Refining a nanobody against an Agathobacter Hpt domain

The starting design is a 118-residue nanobody that lays a phenylalanine-rich CDR1, with CDR3 beside it, across a mostly helical face of an Hpt domain-containing protein from Agathobacter. All structures and binding outcomes here are computed predictions, and none comes from an assay.

Target: MNEIERLREKGCHVDEAIARCGGDDAFYLELVQLALAKERYEGIKLLLETKNYKGAFEAAHALKGVVINLSLTPMEQIAIDMTEKLRPQQPVDLSEDLTALLQWRDSLEACM

Starting nanobody: QVQLVESGGGLVQPGGSLRLSCAASGFFFFFLSINWYRQVPGQGLEWVTSIDTNGKTEYADSVKGRFTVSRDNPKSTVSLQMNSLKPEDTGVYYCMADFKTKSKREHWGQGTQVTVSS

Co-folded model of the target and the binder:
Amino acid sequence: MNEIERLREKGCHVDEAIARCGGDDAFYLELVQLALAKERYEGIKLLLETKNYKGAFEAAHALKGVVINLSLTPMEQIAIDMTEKLRPQQPVDLSEDLTALLQWRDSLEACM
Amino acid sequence: QVQLVESGGGLVQPGGSLRLSCAASGFFFFFLSINWYRQVPGQGLEWVTSIDTNGKTEYADSVKGRFTVSRDNPKSTVSLQMNSLKPEDTGVYYCMADFKTKSKREHWGQGTQVTVSS
């Protein structure tokens, strides 16, 4: 079973995203690797830990765009919810959101 | 498909300012580092500035302190604010988008003319 099939079995709507990539499976997978790069998620965690809610909102907004455009479906609602909770740029507890996000990131990375 | 459209060029006196815009179409904007290059008359293309997906910026020495690049992710645009313009800034300014992937995929706009003339 290849990476595309493993992602699909995890619930990702990969056919929609591959179509947006011009049918290029390899290019789609390169973008998925960029989207799942651990530094992105550790960066969001650090912004929250240091109470930089403006930076955290901007990072969550970018993550939402990335996961939706690549149809990383199990992460989409989590990213949407985090973005909306951060939109006021005020203190907010995202520990459950971040835990779920990181678990799905790790699960999808294992498909790669 | 990534498509890039530059705008905002024109004729300006030395010491003046212009603001260039690079509008990206297509769904890939969130993956793109955006670069500005210029074609100066009698010279090849030279790199001017870059802004990555995280908003980190770099500038050529010849424009540091005068030019500012910024990124508006919701609008899928990058702006280049050019202040204290000099005749040597005259040229065609291109935006170029790069995914920074192994397969390297560069996308170029059509260019916008900037003329600094006394």

Numbering runs sequentially along each chain, without an antibody scheme. In CDR1, F28 and F31 cover a hydrophobic patch formed by target C21, F27, L31, V66 and L70. The binder's F27 lies against target R20 and N69, its F30 against A62 and G65, and its framework P74 against H61. From CDR3, F99 meets target F27 and L31, residues 101 to 103 gather around target E30, and R105 forms a salt bridge with target D24. Each round edits the parent sequence, meaning the best design so far.

Round 1 makes S103K, and predicted affinity is essentially unchanged. The serine hydrogen-bonds to target E30 through both backbone and side chain, whereas the lysine finds no lasting contact, despite the acid nearby. Those bonds seem dispensable, and the parent sequence stays.

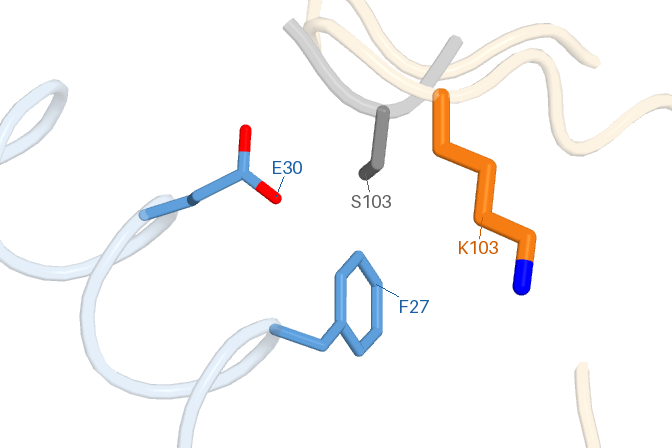
S103K beside target F27 and E30, with the old side chain in gray, the new one in orange and target residues in blue. Here and below, any dashes link polar atoms that lie close in one sampled model; only those that persist from model to model count as bonds in the text.

In round 2, F31G weakens the modelled interaction. The phenylalanine rests on target L31, V66 and L70, and with glycine the complex has no reliable placement. Removing the side chain probably leaves that nonpolar surface uncovered and loosens the loop. The edit is dropped.

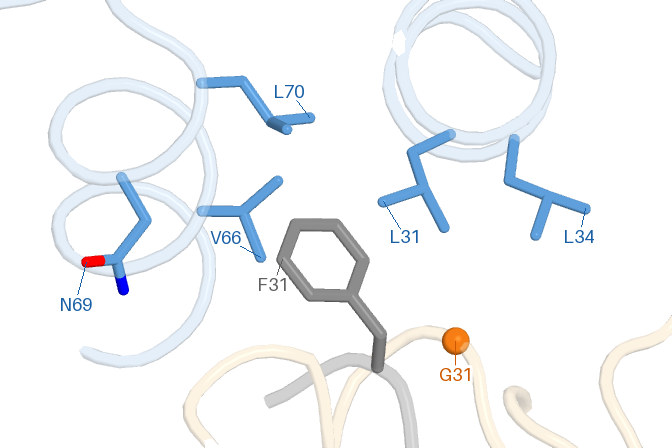
F31G with target L31, L34, V66, N69 and L70.

Round 3 pairs F28P with F99W, and the pair underperforms in silico. Both original rings touch target F27 and L31, with F28 also reaching C21, but the variant cannot be docked with confidence. Proline could distort CDR1 or tryptophan could crowd the shared patch. Their effects cannot be separated, and neither is kept.

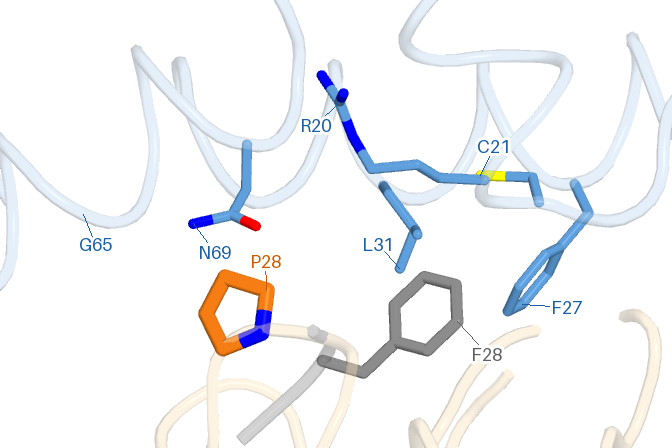
F28P with target R20, C21, F27, L31, G65 and N69.

With S103P in round 4, computed binding holds about level. The hydrogen bonds to target E30 disappear again, as does the backbone bond from binder F27 to target N69. Since proline can donate no hydrogen bond, this is further evidence that the design depends little on one here. Serine remains.

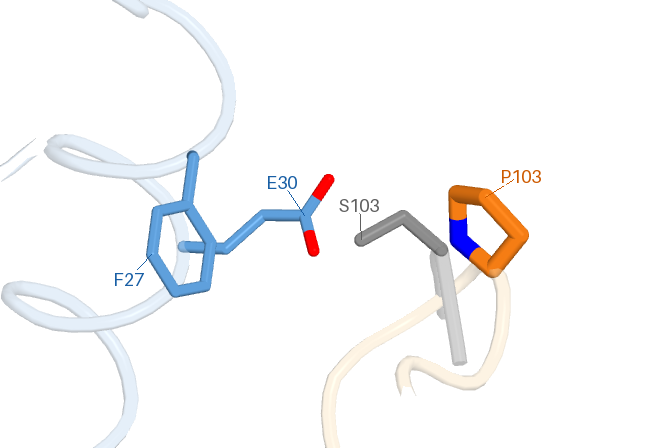
S103P near target F27 and E30.

Round 5 combines F27L and F31E, which together are expected to hurt. The binder's F27 had contacted target R20 and N69, and F31 the hydrophobic patch, but the variant's position is now uncertain. A carboxylate among leucines and valine is a plausible cause, though F27L may contribute. Both are discarded.

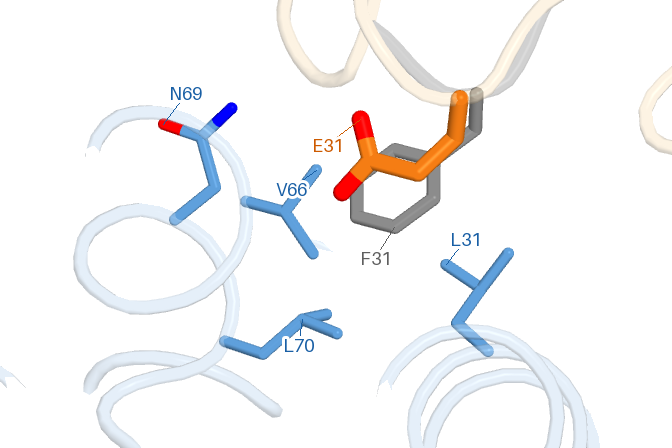
F31E with target L31, V66, N69 and L70.

Round 6 tries F31S, and predicted affinity decreases. A small hydroxyl side chain replaces the ring on target L31, V66 and L70, and no dependable pose emerges. As with glycine, the likely problem is too little nonpolar bulk, and the parent sequence is unchanged.

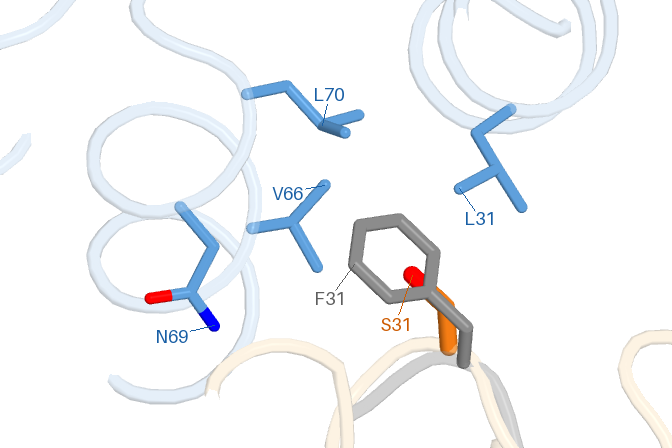
F31S with target L31, V66, N69 and L70.

F31V and F99H come together in round 7, and computed binding goes down. Both phenylalanines had leaned on target L31, and the model cannot settle on a placement without them. Valine may be too short, or histidine too polar for its place beside target F27. Neither is isolated, and neither goes forward.

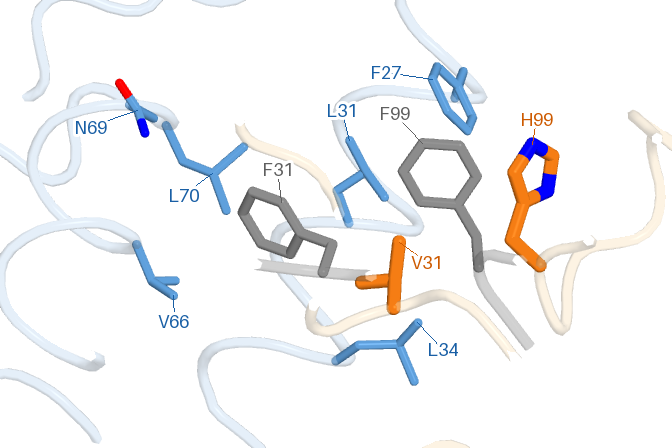
F31V and F99H with target F27, L31, L34, V66, N69 and L70.

In round 8, F99G with S103T gives a weaker modelled interaction. The parent's contacts from F99 to target F27 and L31, and from S103 to E30, give way to an unresolved pose. Position 103 has tolerated more drastic changes, so the missing ring is the likelier cause, though that is an inference. The pair is set aside.

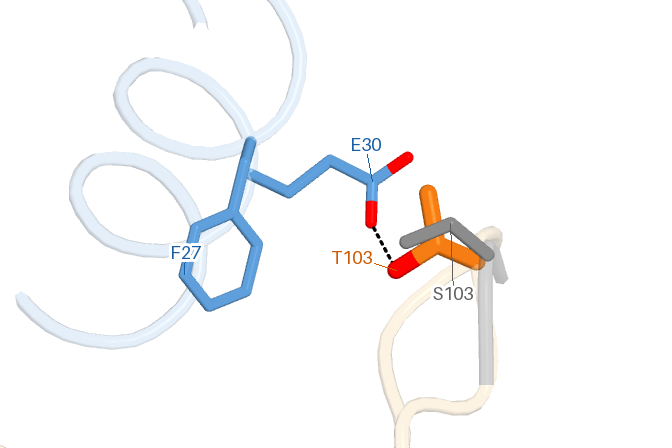
S103T beside target F27 and E30.

Round 9 makes F31L, and predicted affinity increases. The leucine keeps contact with target L31 and V66 but gives up L70, while the binder's F28 picks up both L70 and N69. Leucine seems to supply the nonpolar bulk that glycine and serine lack while letting the neighbouring ring settle in. F31L enters the parent sequence.

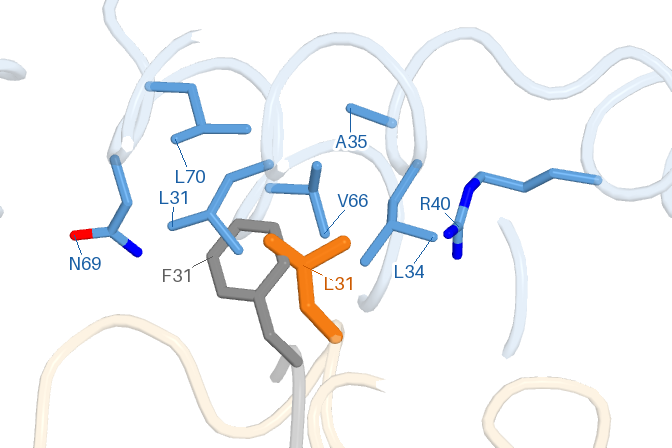
F31L with target L31, L34, A35, R40, V66, N69 and L70.

T101V, in round 10, is expected to help. In the current parent, the threonine hydrogen-bonds to target E30 and touches both E30 and L34. Valine has nearly the same shape with a methyl in place of the hydroxyl, and it sits against E30 and target F27. Nonpolar contact with that ring is apparently worth more than the hydrogen bond, and the edit is kept.

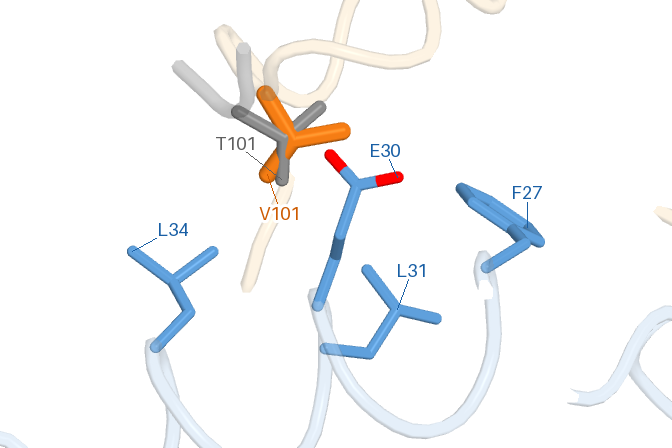
T101V with target F27, E30, L31 and L34.

Round 11 brings F99L, and computed binding goes down sharply. Leucine still touches target F27 and L31 and adds L34, which binder V101 also reaches. Meanwhile the binder's F28 gains target F27 but loses R20, N69 and L70. The ring at 99 may hold the two loops in register, so that a smaller residue shifts CDR1 even while the local contacts survive. F99 stays.

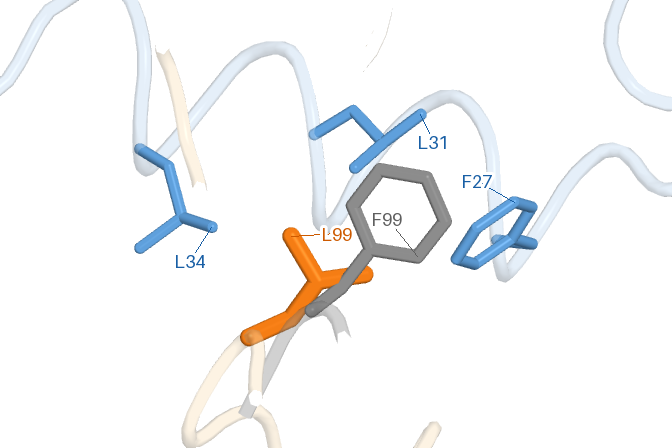
F99L with target F27, L31 and L34.

Round 12 introduces N54Y and K102P, and the pair outperforms the parent sequence in silico. In CDR2, the asparagine has no consistent contact, while tyrosine lies against target E39 and R40, whose long side chains can suit a ring with a polar tip. In CDR3, proline trades the lysine's backbone hydrogen bond to target E30 for close packing on that residue, and may stiffen the loop. Both are carried forward, with the credit undivided.

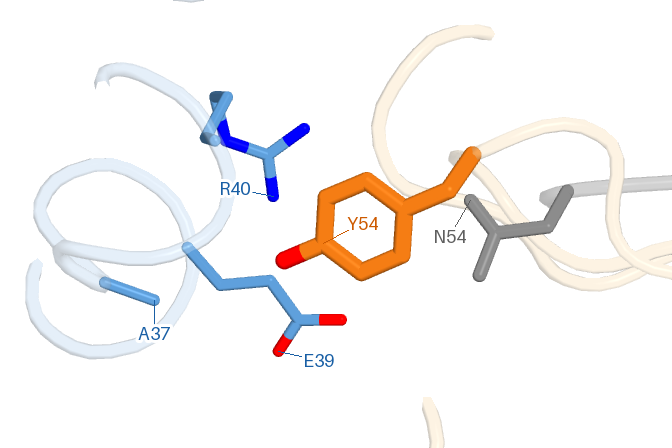
N54Y with target A37, E39 and R40.

In round 13, F30K and R105K make the modelled interaction much weaker. F30 had covered target A62 and G65, while R105 had paired with target D24 and rested on target F27. The variant has no trustworthy pose. Lysine may be unwelcome at 30, or may poorly replace the flat guanidinium at 105, and both edits are rejected.

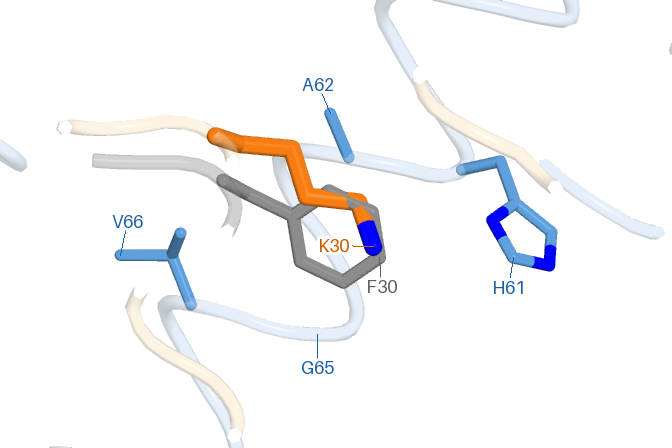
F30K with target H61, A62, G65 and V66.

Round 14 makes F30D, and computed binding goes up. Aspartate keeps the contact with target A62 and loses G65. Elsewhere, binder T53 gains a hydrogen bond to target R40, and binder F27 comes away from target N69. Position 30 evidently needs no aromatic ring. The contrast with the lysine variant hints at a charge preference, but that variant also changed R105, and the contacts do not clearly explain the gain. F30D is adopted.

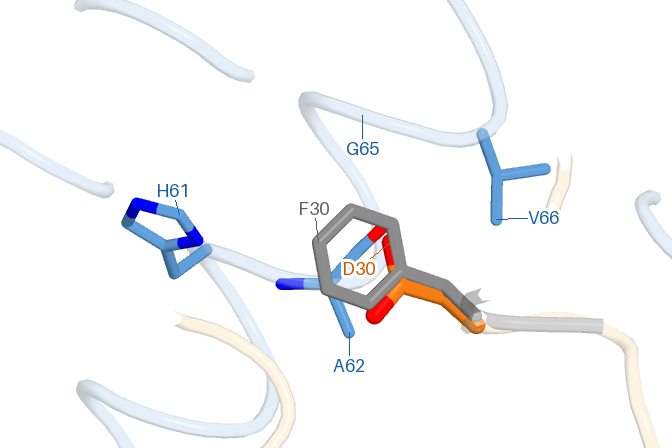
F30D with target H61, A62, G65 and V66.

With S103Y in round 15, predicted affinity decreases steeply. Tyrosine retains the backbone hydrogen bond to target E30, loses the side-chain one and lies against target F27. The lost bond is a poor explanation, since lysine and proline shed it harmlessly in an earlier parent. The ring may instead crowd target F27, already contacted by binder F99, V101 and R105. Serine is retained.

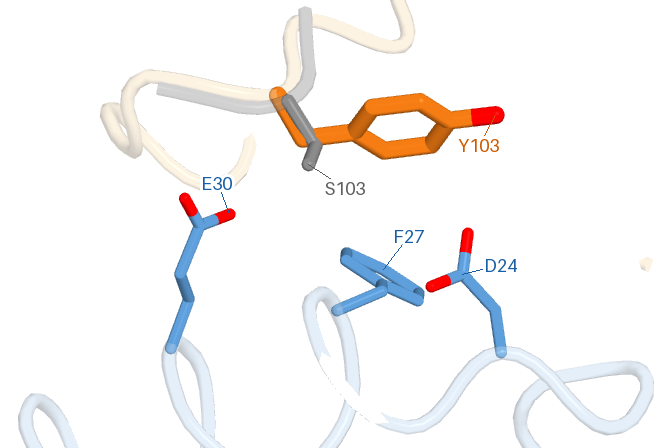
S103Y with target D24, F27 and E30.

Round 16 tests T53L, which performs about the same in silico. The threonine's hydrogen bond to target R40 is exchanged for leucine's nonpolar contact with target L34. The two may be of similar value, or both may matter little, and the parent sequence keeps T53.

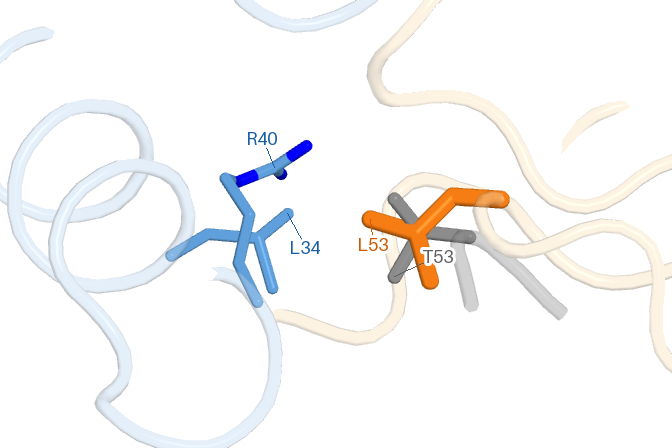
T53L with target L34 and R40.

F28L, in round 17, is expected to hurt. The phenylalanine spans target R20, C21, L31, N69 and L70. Leucine holds on to N69 and L70 and adds V66, but loses the rest. It seems too small to bridge the site as the ring does, so F28 stays.

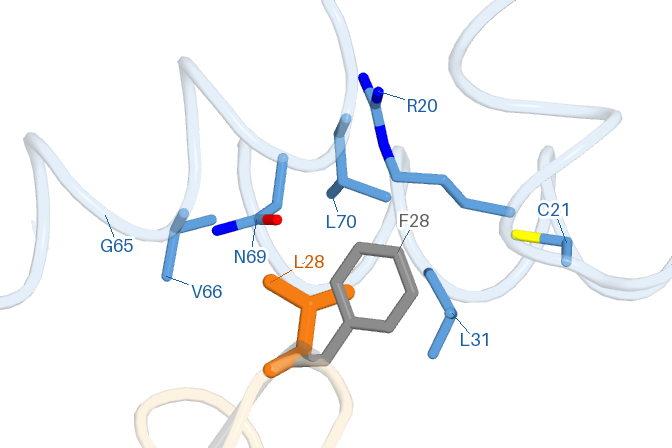
F28L with target R20, C21, L31, G65, V66, N69 and L70.

Round 18 makes P102V, and the modelled interaction gets weaker. Valine restores the backbone hydrogen bond to target E30 but gives up proline's packing there. This suggests that proline's shape or rigidity matters more than the bond, although it does not apportion the gain from round 12. The edit is dropped.

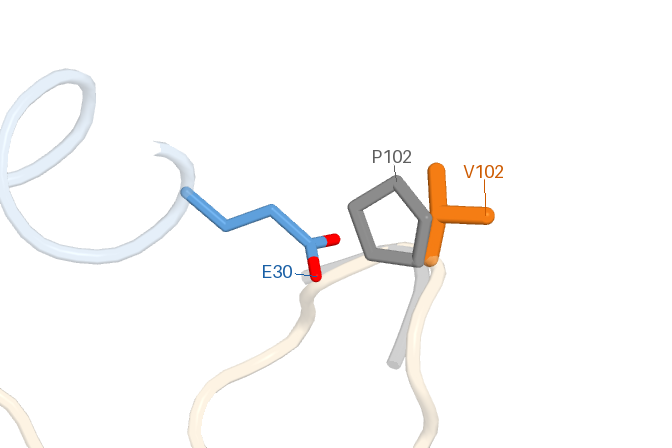
P102V beside target E30.

The best design overall is the one from round 14, carrying F30D, F31L, N54Y, T101V and K102P. Its interface is modelled with confidence, and its predicted binding is far stronger than that of the start.

Final nanobody: QVQLVESGGGLVQPGGSLRLSCAASGFFFDLLSINWYRQVPGQGLEWVTSIDTYGKTEYADSVKGRFTVSRDNPKSTVSLQMNSLKPEDTGVYYCMADFKVPSKREHWGQGTQVTVSS

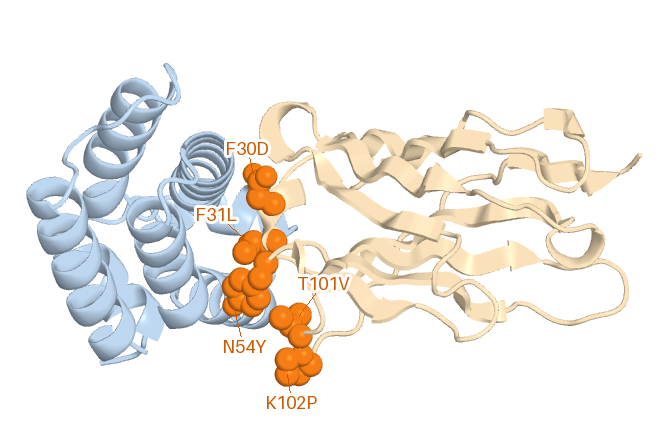
The whole final complex, with the target in pale blue, the binder in pale orange and side chains that differ from the start as orange spheres.

The predictions favor a binder that covers this target's hydrophobic patch with closely matched side chains. Binder positions 28 and 99 do best as phenylalanine, the former spanning from target R20 and C21 to L70 and the latter lying on target F27 and L31. Position 31 does best as leucine, which ends up against target L31, L34, A35 and V66. Near target E30, the models prefer valine at 101 and proline at 102 over residues that hydrogen-bond to the acid. Around the edge they favor aspartate at 30 and, with less direct evidence, tyrosine at 54 against target E39 and R40 and arginine at 105 opposite target D24. Position 53 accepts threonine or leucine. The changes to avoid, on these predictions, are tiny or polar residues at 31, leucine in place of the ring at 28 or 99, and a bulky aromatic at 103.